Designing a minibinder against acetyltransferase YpeA

The target is acetyltransferase YpeA from Oscillospiraceae, possibly just one domain of it.

Target sequence: MSVTIAPAVAEQLGEIAAIECAALPAEAWGKQQLANALCDQQQLFLVACAGDGTVVGHILCRVVCGDGELLSLAVSPAARCRGVGRALLQAAQKEALRRGCTAMGLEVRAQNRAAIALYRDQGFIPVGRRRGFYRAPIDDALVMLWQPPRPTQDRSERTAVGGEIEI

Starting binder sequence: SVNLWDPDAVAAEMEKMAAANPKLKEFYDTVKAGDFKRALALFNELYNSGKYTDEQLKVASFFMRSKQKQ

Co-folded model of the target and the binder:
Amino acid sequence: MSVTIAPAVAEQLGEIAAIECAALPAEAWGKQQLANALCDQQQLFLVACAGDGTVVGHILCRVVCGDGELLSLAVSPAARCRGVGRALLQAAQKEALRRGCTAMGLEVRAQNRAAIALYRDQGFIPVGRRRGFYRAPIDDALVMLWQPPRPTQDRSERTAVGGEIEI
Amino acid sequence: SVNLWDPDAVAAEMEKMAAANPKLKEFYDTVKAGDFKRALALFNELYNSGKYTDEQLKVASFFMRSKQKQ
């Protein structure tokens, strides 16, 4: 699916909130929370739009002093499995690098195999687990970390050694 | 440095910082009260002031985020 990825704007918050509700009902960000995020100076908030301008997905991150958090990645059910989630994540990773990001982390439901596969494919690795973190249904959080190599240094001693969780 | 991906470690460090600084205390209390709109505004003030280290700002940001997820 061909999409255009751009910064989110206030006029799109209704569409984004609807996608959150449809895609992630137990963890959905409400419209006011999304509006607060849009005003966040540290935010990285991108939307994917179809050719007709319809919002079909979004990604919300925060990047503070070179450390990032992926807060939400949601794709409209009708647009799923067409590469939209990958495109959003790749765009956010590129922008985070431009901002000097050296690490980005996230939590994801341990049973969300599709999301975990996407994150692993994009260079995130498991580094922790939080038992019973999610509700409705109860699920663990898998903590994943992305650490891109720094552009001006190649240090052979910098090995990411963490607890690897088999999926 | 604090493990930012350990929410208990982040919360403990945030509490320590709040005990030592009235403005960080105001932020800490606002986050604990669940007023995330105001907490974000306060975070922006902390960030823009230039008075806090990168570590303090990272801990504050991750603390606010961890509480939003609860």
């Amino acid at each position: 699916m061909s999409v255009t990825i751009a910064p989110a704007v206030a006029e799109q918050l209704g569409e984004i909130a609807a996608i959150e509700c449809a895609a992630l009902p137990a963890e959905a960000w409400g419209k006011q929370q999304l509006a607060n995020a849009l005003c966040d100076q540290q935010q990285l908030f991108l939307v994917a739009c179809a050719g007709d301008g319809t919002v079909v997905g979004h990604i919300l991150c925060r990047v503070v002093c070179g450390d990032g958090e992926l807060l939400s990645l949601a794709v409209s059910p009708a647009a799923r499995c067409r590469g939209v989630g990958r495109a959003l994540l790749q765009a956010a990773q590129k922008e985070a690098l431009r901002r000097g990001c050296t690490a980005m982390g996230l939590e994801v439901r341990a049973q969300n195999r599709a999301a975990i596969a996407l994150y692993r494919d994009q260079g995130f690795i498991p580094v922790g687990r939080r038992r019973g973190f999610y509700r409705a249904p109860i699920d663990d959080a898998l903590v994943m970390l992305w650490q891109p190599p720094r552009p001006t240094q190649d240090r052979s001693e910098r090995t990411a050694v963490g607890g690897e969780i088999e999926i | 440095s604090v493990n930012l991906w350990d929410p208990d470690a982040v919360a403990a460090e945030m509490e320590k910082m709040a005990a030592a600084n009235p403005k960080l205390k105001e932020f800490y209390d606002t986050v604990k009260a669940g007023d995330f709109k105001r907490a974000l505004a306060l975070f922006n003030e902390l960030y823009n002031s230039g008075k806090y280290t990168d570590e303090q700002l990272k801990v504050a940001s991750f603390f606010m985020r961890s509480k939003q997820k609860q």

Every structure and binding outcome described here was predicted by computer, and none was measured.

The first round made the mutation N44M in helix 3 of the starting binder, where Asn44 rested against the target's Gln41. Predicted binding was far weaker. The model could no longer place the binder with confidence, perhaps because the longer, nonpolar methionine fitted poorly beside this polar loop.

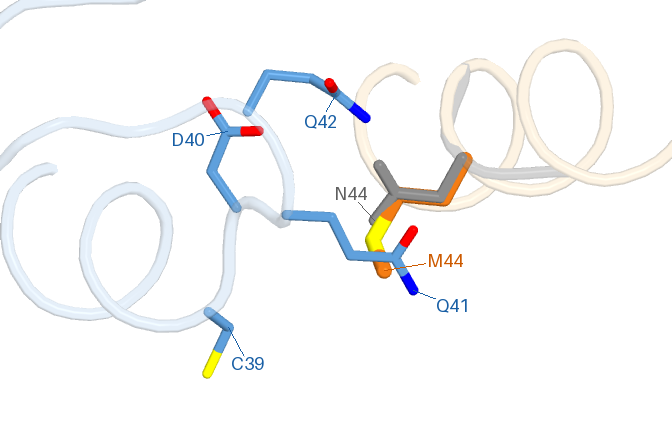
N44M overlaid on the earlier pose near target Gln41 and Gln42, with the old side chain gray, the new one orange and target residues blue. The close-ups each come from a single predicted structure, whose polar contacts are dashed; the description keeps to bonds found in a majority of the models.

Round two paired S61E and K69R in helix 4. Ser61 had hydrogen-bonded to the target's Arg62 and touched its Val64, while Lys69 formed a salt bridge with its Glu107. The pair ranked far worse. No reliable pose emerged, and either mutation could have been responsible.

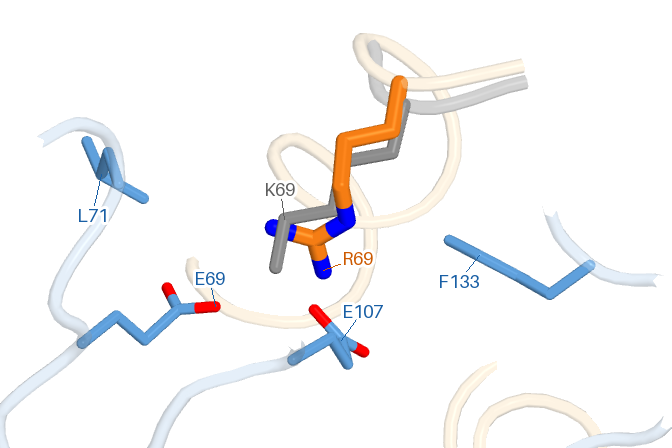
K69R overlaid on the earlier pose, with target Glu69, Glu107 and Phe133.

Next came D54Y, at a helix 4 aspartate that lay against the target's Cys65. By the model, this variant was much less likely to bind. Its placement was uncertain, and the aromatic ring may have been too bulky for the site.

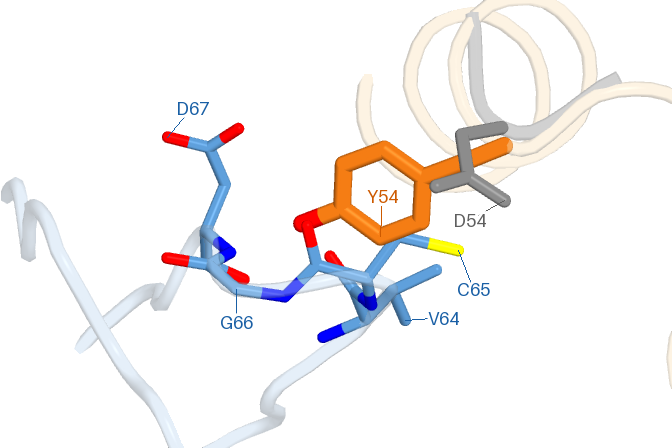
D54Y overlaid on the earlier pose, beside target Cys65 and Asp67.

Round four combined D6F and L40R. Asp6, in the binder's opening loop, only grazed the target's Arg130, and Leu40 in helix 3 leaned on the target's Asp40. The result was a large predicted loss. Arginine might seem a natural partner for that aspartate, but there was no dependable pose to inspect, and the two mutations could not be judged separately.

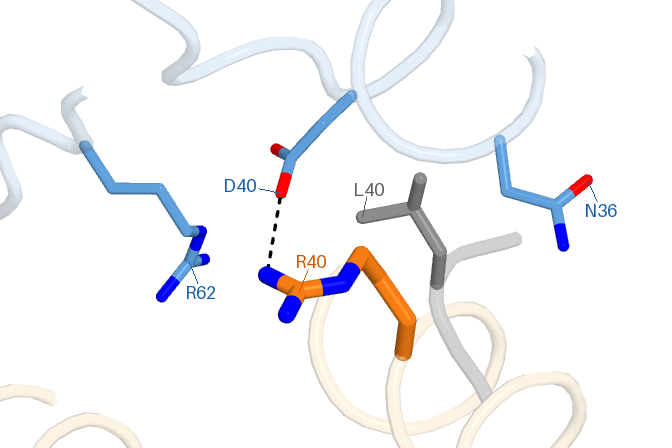
L40R with target Asn36, Asp40 and Arg62.

Round five introduced L57I and S61N in helix 4. Leu57 sat against the target's Cys65, and Ser61 met its Arg62 and Val64. Predicted binding was far stronger, and this design replaced the start as the reference, the best design so far. Both new residues kept the old partners, including the hydrogen bond to Arg62, but the binder shifted on the target. The branched isoleucine, the longer asparagine or both may have allowed a better seating.

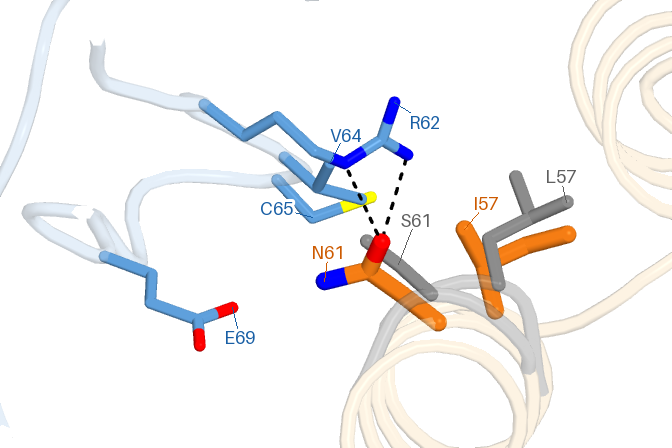
S61N and L57I with target Arg62, Val64 and Cys65.

In round six, K58L replaced a helix 4 lysine that touched the target's Cys65 and formed a salt bridge with its Asp67. The variant ranked far below the reference. The model found no convincing arrangement, possibly because leucine left this acidic patch with one less positive neighbor.

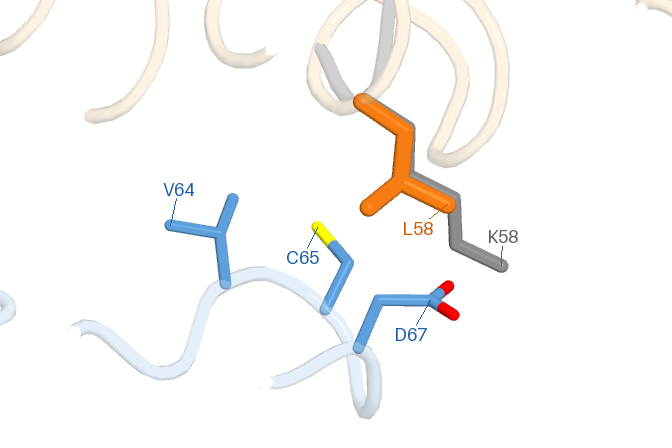
K58L overlaid on the earlier pose, near target Cys65 and Asp67.

Round seven tried L40Q on the leucine lying against the target's Asp40. This brought a predicted gain and became the reference. Gln40 hydrogen-bonded to the target's Arg62, although the binder's Tyr47 lost its packing against target Gln42. A neutral amide plausibly suited a spot flanked by opposite charges better than a hydrocarbon did.

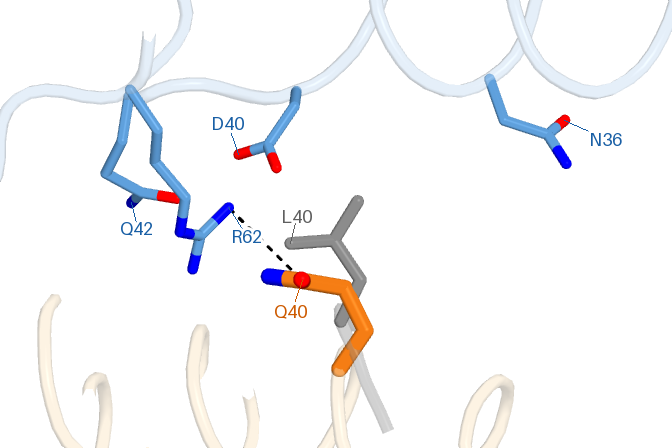
L40Q among target Asp40, Gln42 and Arg62.

Round eight tested I57W, where isoleucine contacted the target's Cys65. The variant was expected to be a much weaker binder. Tryptophan still reached Cys65, but the binder's Leu4 lost contact with target Asp67, and its Asn48 lost a hydrogen bond to target Gln41. The large ring probably disturbed the fit well beyond its own site.

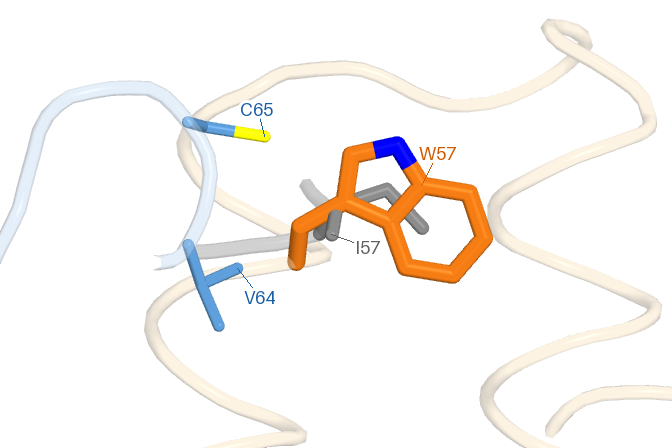
I57W beside target Val64 and Cys65.

Y47S and D54Y came together in round nine. Tyr47 in helix 3 only brushed the target's Gln42, Val64 and Cys65, while Asp54 rested on Cys65. Predicted binding fell sharply. The pose was unresolved, and since D54Y had done similar damage alone, little could be learned about Ser47.

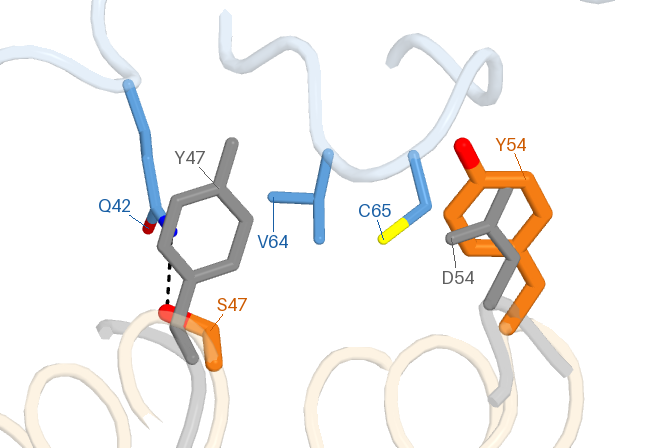
D54Y and Y47S with target Gln42, Val64 and Cys65.

Round ten joined N3D with K58R. Asn3 in the opening loop had no consistent target contact, whereas Lys58 touched the target's Cys65 and paired with its Asp67. The model judged binding far less likely. It could not settle on a pose even with the positive charge at 58 preserved. Arginine's shape, the new acid at position 3 or both might have been the cause.

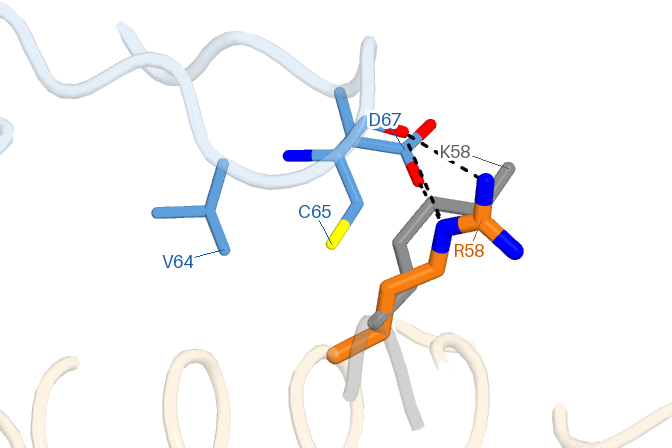
K58R near target Val64, Cys65 and Asp67.

In round eleven, F43N altered a helix 3 phenylalanine that packed against the target's Val64. It ranked far worse. Asn43 merely skimmed target Asp40 and Gln42. The binder's Asn44 and Tyr47 gained contacts along that loop, but its Trp5 lost target Leu106 and Val143, and its Lys69 lost a salt bridge to target Glu69. The ring on Val64 seems to have been a hydrophobic anchor that the extra loop contacts could not replace.

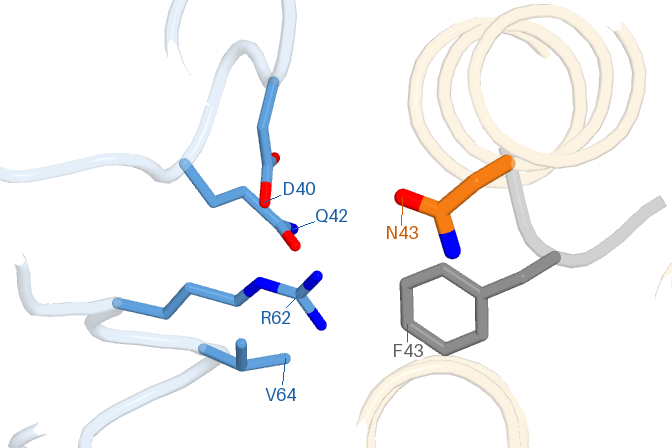
F43N with target Asp40, Gln42 and Val64.

Round twelve made N44G, at an asparagine that by then only lightly touched the target's Gln41 and Gln42. Predicted binding was about the same, and the reference was kept. Glycine made no lasting contact, and the binder's Gln40 lost its hydrogen bond to target Arg62. Taken with N44M, this suggested that the position tolerated losing its side chain better than gaining a longer, greasy one.

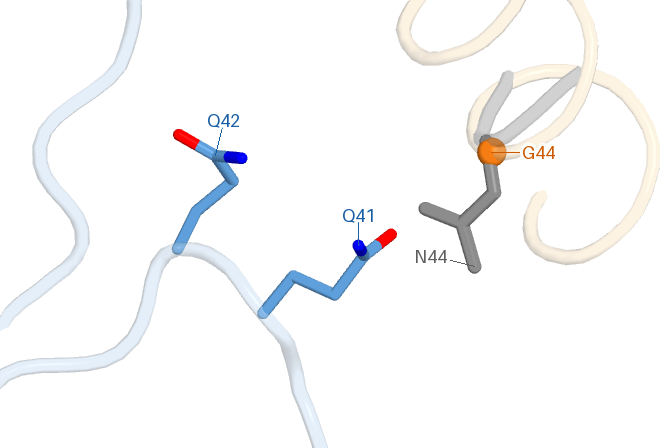
N44G beside target Gln41 and Gln42.

Round thirteen brought F62R to helix 4, where phenylalanine lay against the target's Asp67. Predicted binding was stronger, making this the new reference. The binder's Arg62 formed salt bridges with target Asp67 and Glu69 and a hydrogen bond to the backbone of Gly68. Its Lys58 gave up the salt bridge to Asp67, so that pairing was not indispensable. Arginine's broad, charged tip probably served this acidic strand better, since it could engage several oxygens at once.

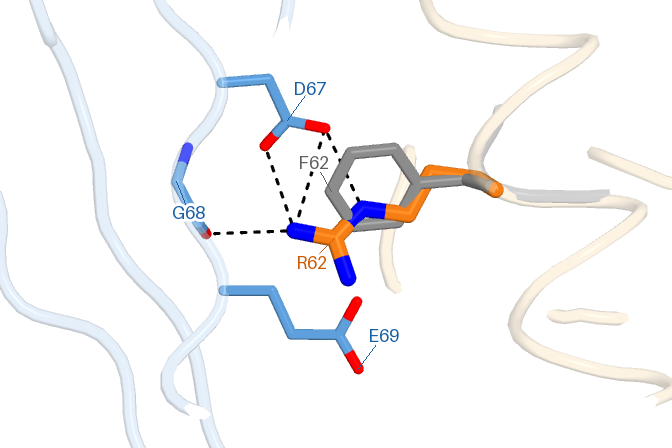
F62R with target Asp67, Gly68 and Glu69.

In round fourteen, N61F replaced the asparagine that hydrogen-bonded to the target's Arg62 and touched its Val64. A large predicted loss followed. Phenylalanine packed against both residues but could not make the hydrogen bond. The binder's Trp5 also lost target Leu106, and its Asn44 lost a hydrogen bond to target Gln42. The site appeared to favor a compact polar group over added bulk.

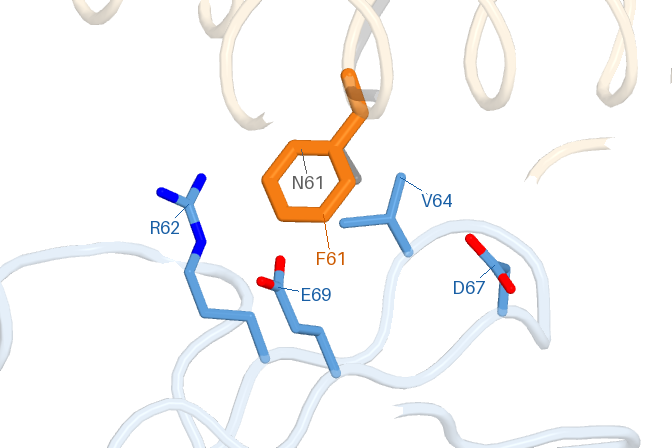
N61F with target Arg62 and Val64.

Round fifteen combined Q40K and N61W. Gln40 had been hydrogen-bonding to the target's Gln42 and Arg62, and Asn61 met the same arginine and Val64. This was expected to be a far weaker binder. Lys40 formed a salt bridge with target Asp40 but sat close to the like-charged Arg62, against which Trp61 packed without a hydrogen bond. The binder's Asn44 and Asn48 lost their hydrogen bonds, and its Arg65 left target Leu71. Repulsion and crowding may both have contributed.

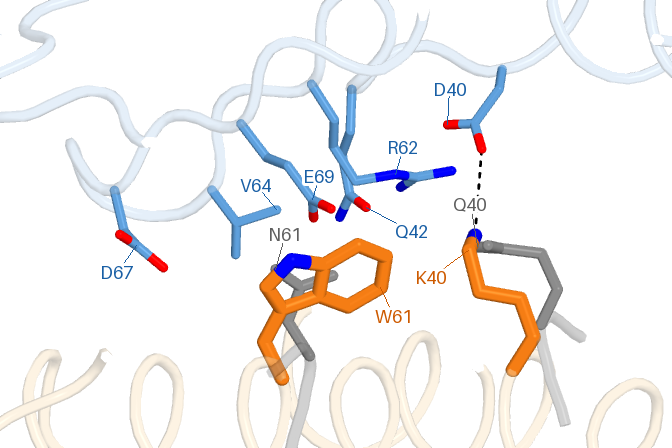
N61W and Q40K with target Asp40, Arg62 and Val64.

Round sixteen made R62L at the binder arginine that engaged the target's Asp67, Gly68 and Glu69. Predicted binding was much weaker. Leucine found no steady partner, the binder moved, and its Leu4 and Trp5 lost contacts, including Trp5's backbone hydrogen bond to target Arg130. The arginine had apparently helped hold the wider interface in register.

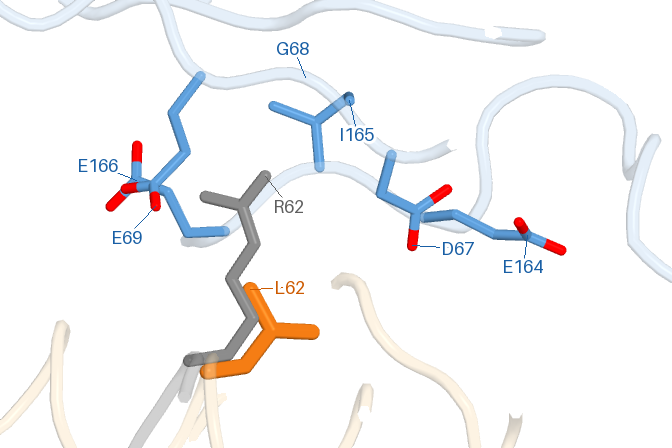
R62L with target Asp67, Gly68 and Glu69.

Round seventeen paired D54W with R65H in helix 4. Asp54 rested on the target's Cys65, while Arg65 lay across its Arg62, Glu69 and Leu71 and formed a salt bridge with Glu69. The variant ranked far worse. Without a trustworthy pose, the cause stayed open between bulk at 54 and histidine's shorter reach and weaker charge at 65.

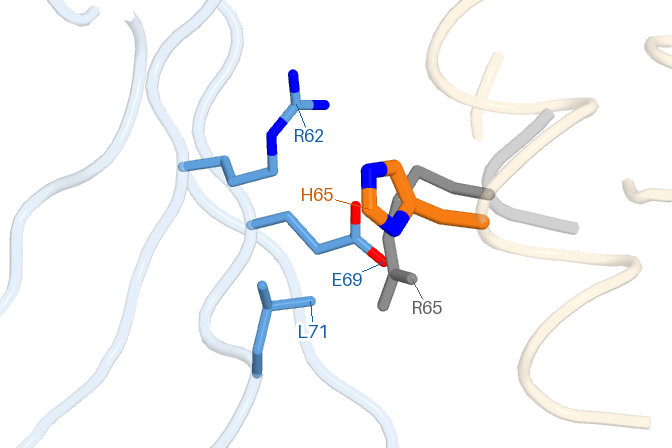
R65H with target Arg62, Glu69 and Leu71.

In round eighteen, R62V again replaced the arginine bridging the target's Asp67 and Glu69. Binding became much less likely, by the model. Valine scarcely reached Asp67, the pose shifted, and the binder's Leu4 lost target Asp67 while its Trp5 lost Gly105 and Leu106. Like leucine, valine offered neither charge nor reach, which probably explained their similar outcomes.

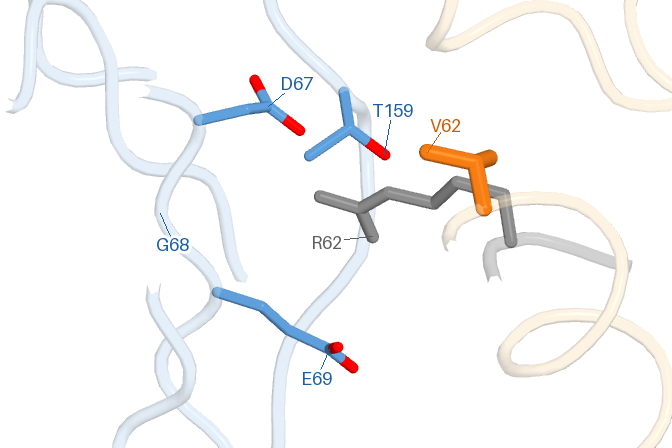
R62V near target Asp67, Gly68 and Glu69.

Round nineteen tried N61S, restoring the original serine where asparagine met the target's Arg62 and Val64. It ranked worse than the reference. Serine kept both the hydrogen bond and the packing, and the binder's Arg62 added packing against target Glu69, so the contacts did not explain the loss. The comparison did suggest that Asn61 contributed to the predicted gain in round five.

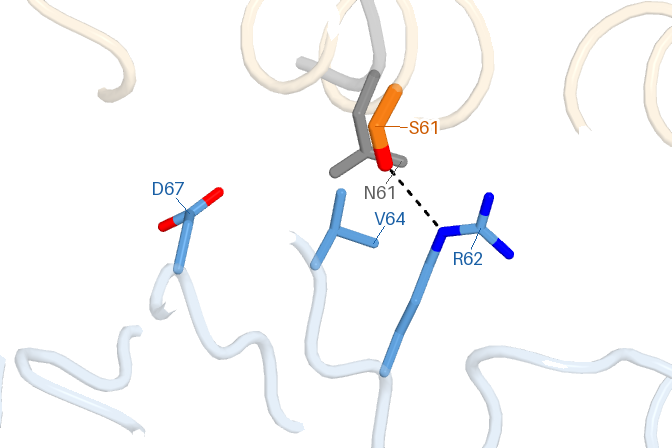
N61S with target Arg62, Val64 and Asp67.

The best design overall came from round thirteen and carried L40Q, L57I, S61N and F62R. It ranked far better than the start, with a confidently predicted interface.

Its sequence: SVNLWDPDAVAAEMEKMAAANPKLKEFYDTVKAGDFKRAQALFNELYNSGKYTDEQIKVANRFMRSKQKQ

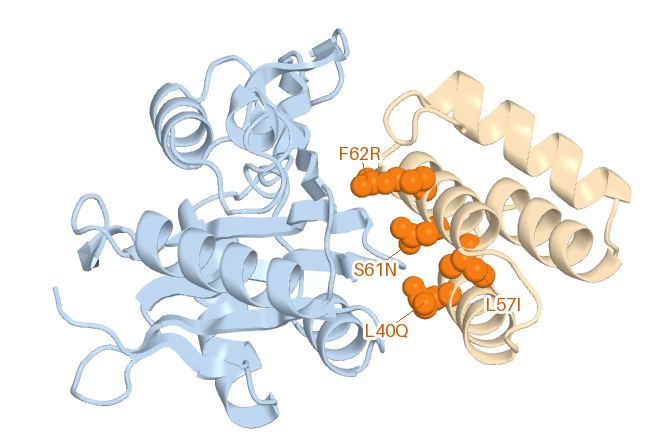
The final complex, with the target pale blue, the binder pale orange and side chains that differ from the start as orange spheres.

The predictions favored a binder that met the target's acidic Asp67 and Glu69 with arginine at position 62, covered Val64 with the ring of Phe43, and offered the target's Arg62 neutral amides at positions 40 and 61. Around the target's Cys65, they favored keeping Asp54, Ile57 and Lys58. The binder's Trp5 lay on target Glu69, Gly105, Leu106 and Val143 and lost contacts in several weaker-ranked variants, though it was never mutated. The binder's Arg65 and Lys69 supplied further salt bridges to target Glu69 and Glu107, but were changed only alongside other mutations.

The predictions disfavored large aromatics at binder positions 54, 57 and 61, leucine at 58, nonpolar residues at 62, methionine at 44 and a small polar residue at 43. A positive charge at 40 also looked risky beside the target's Arg62, although it was never tested alone.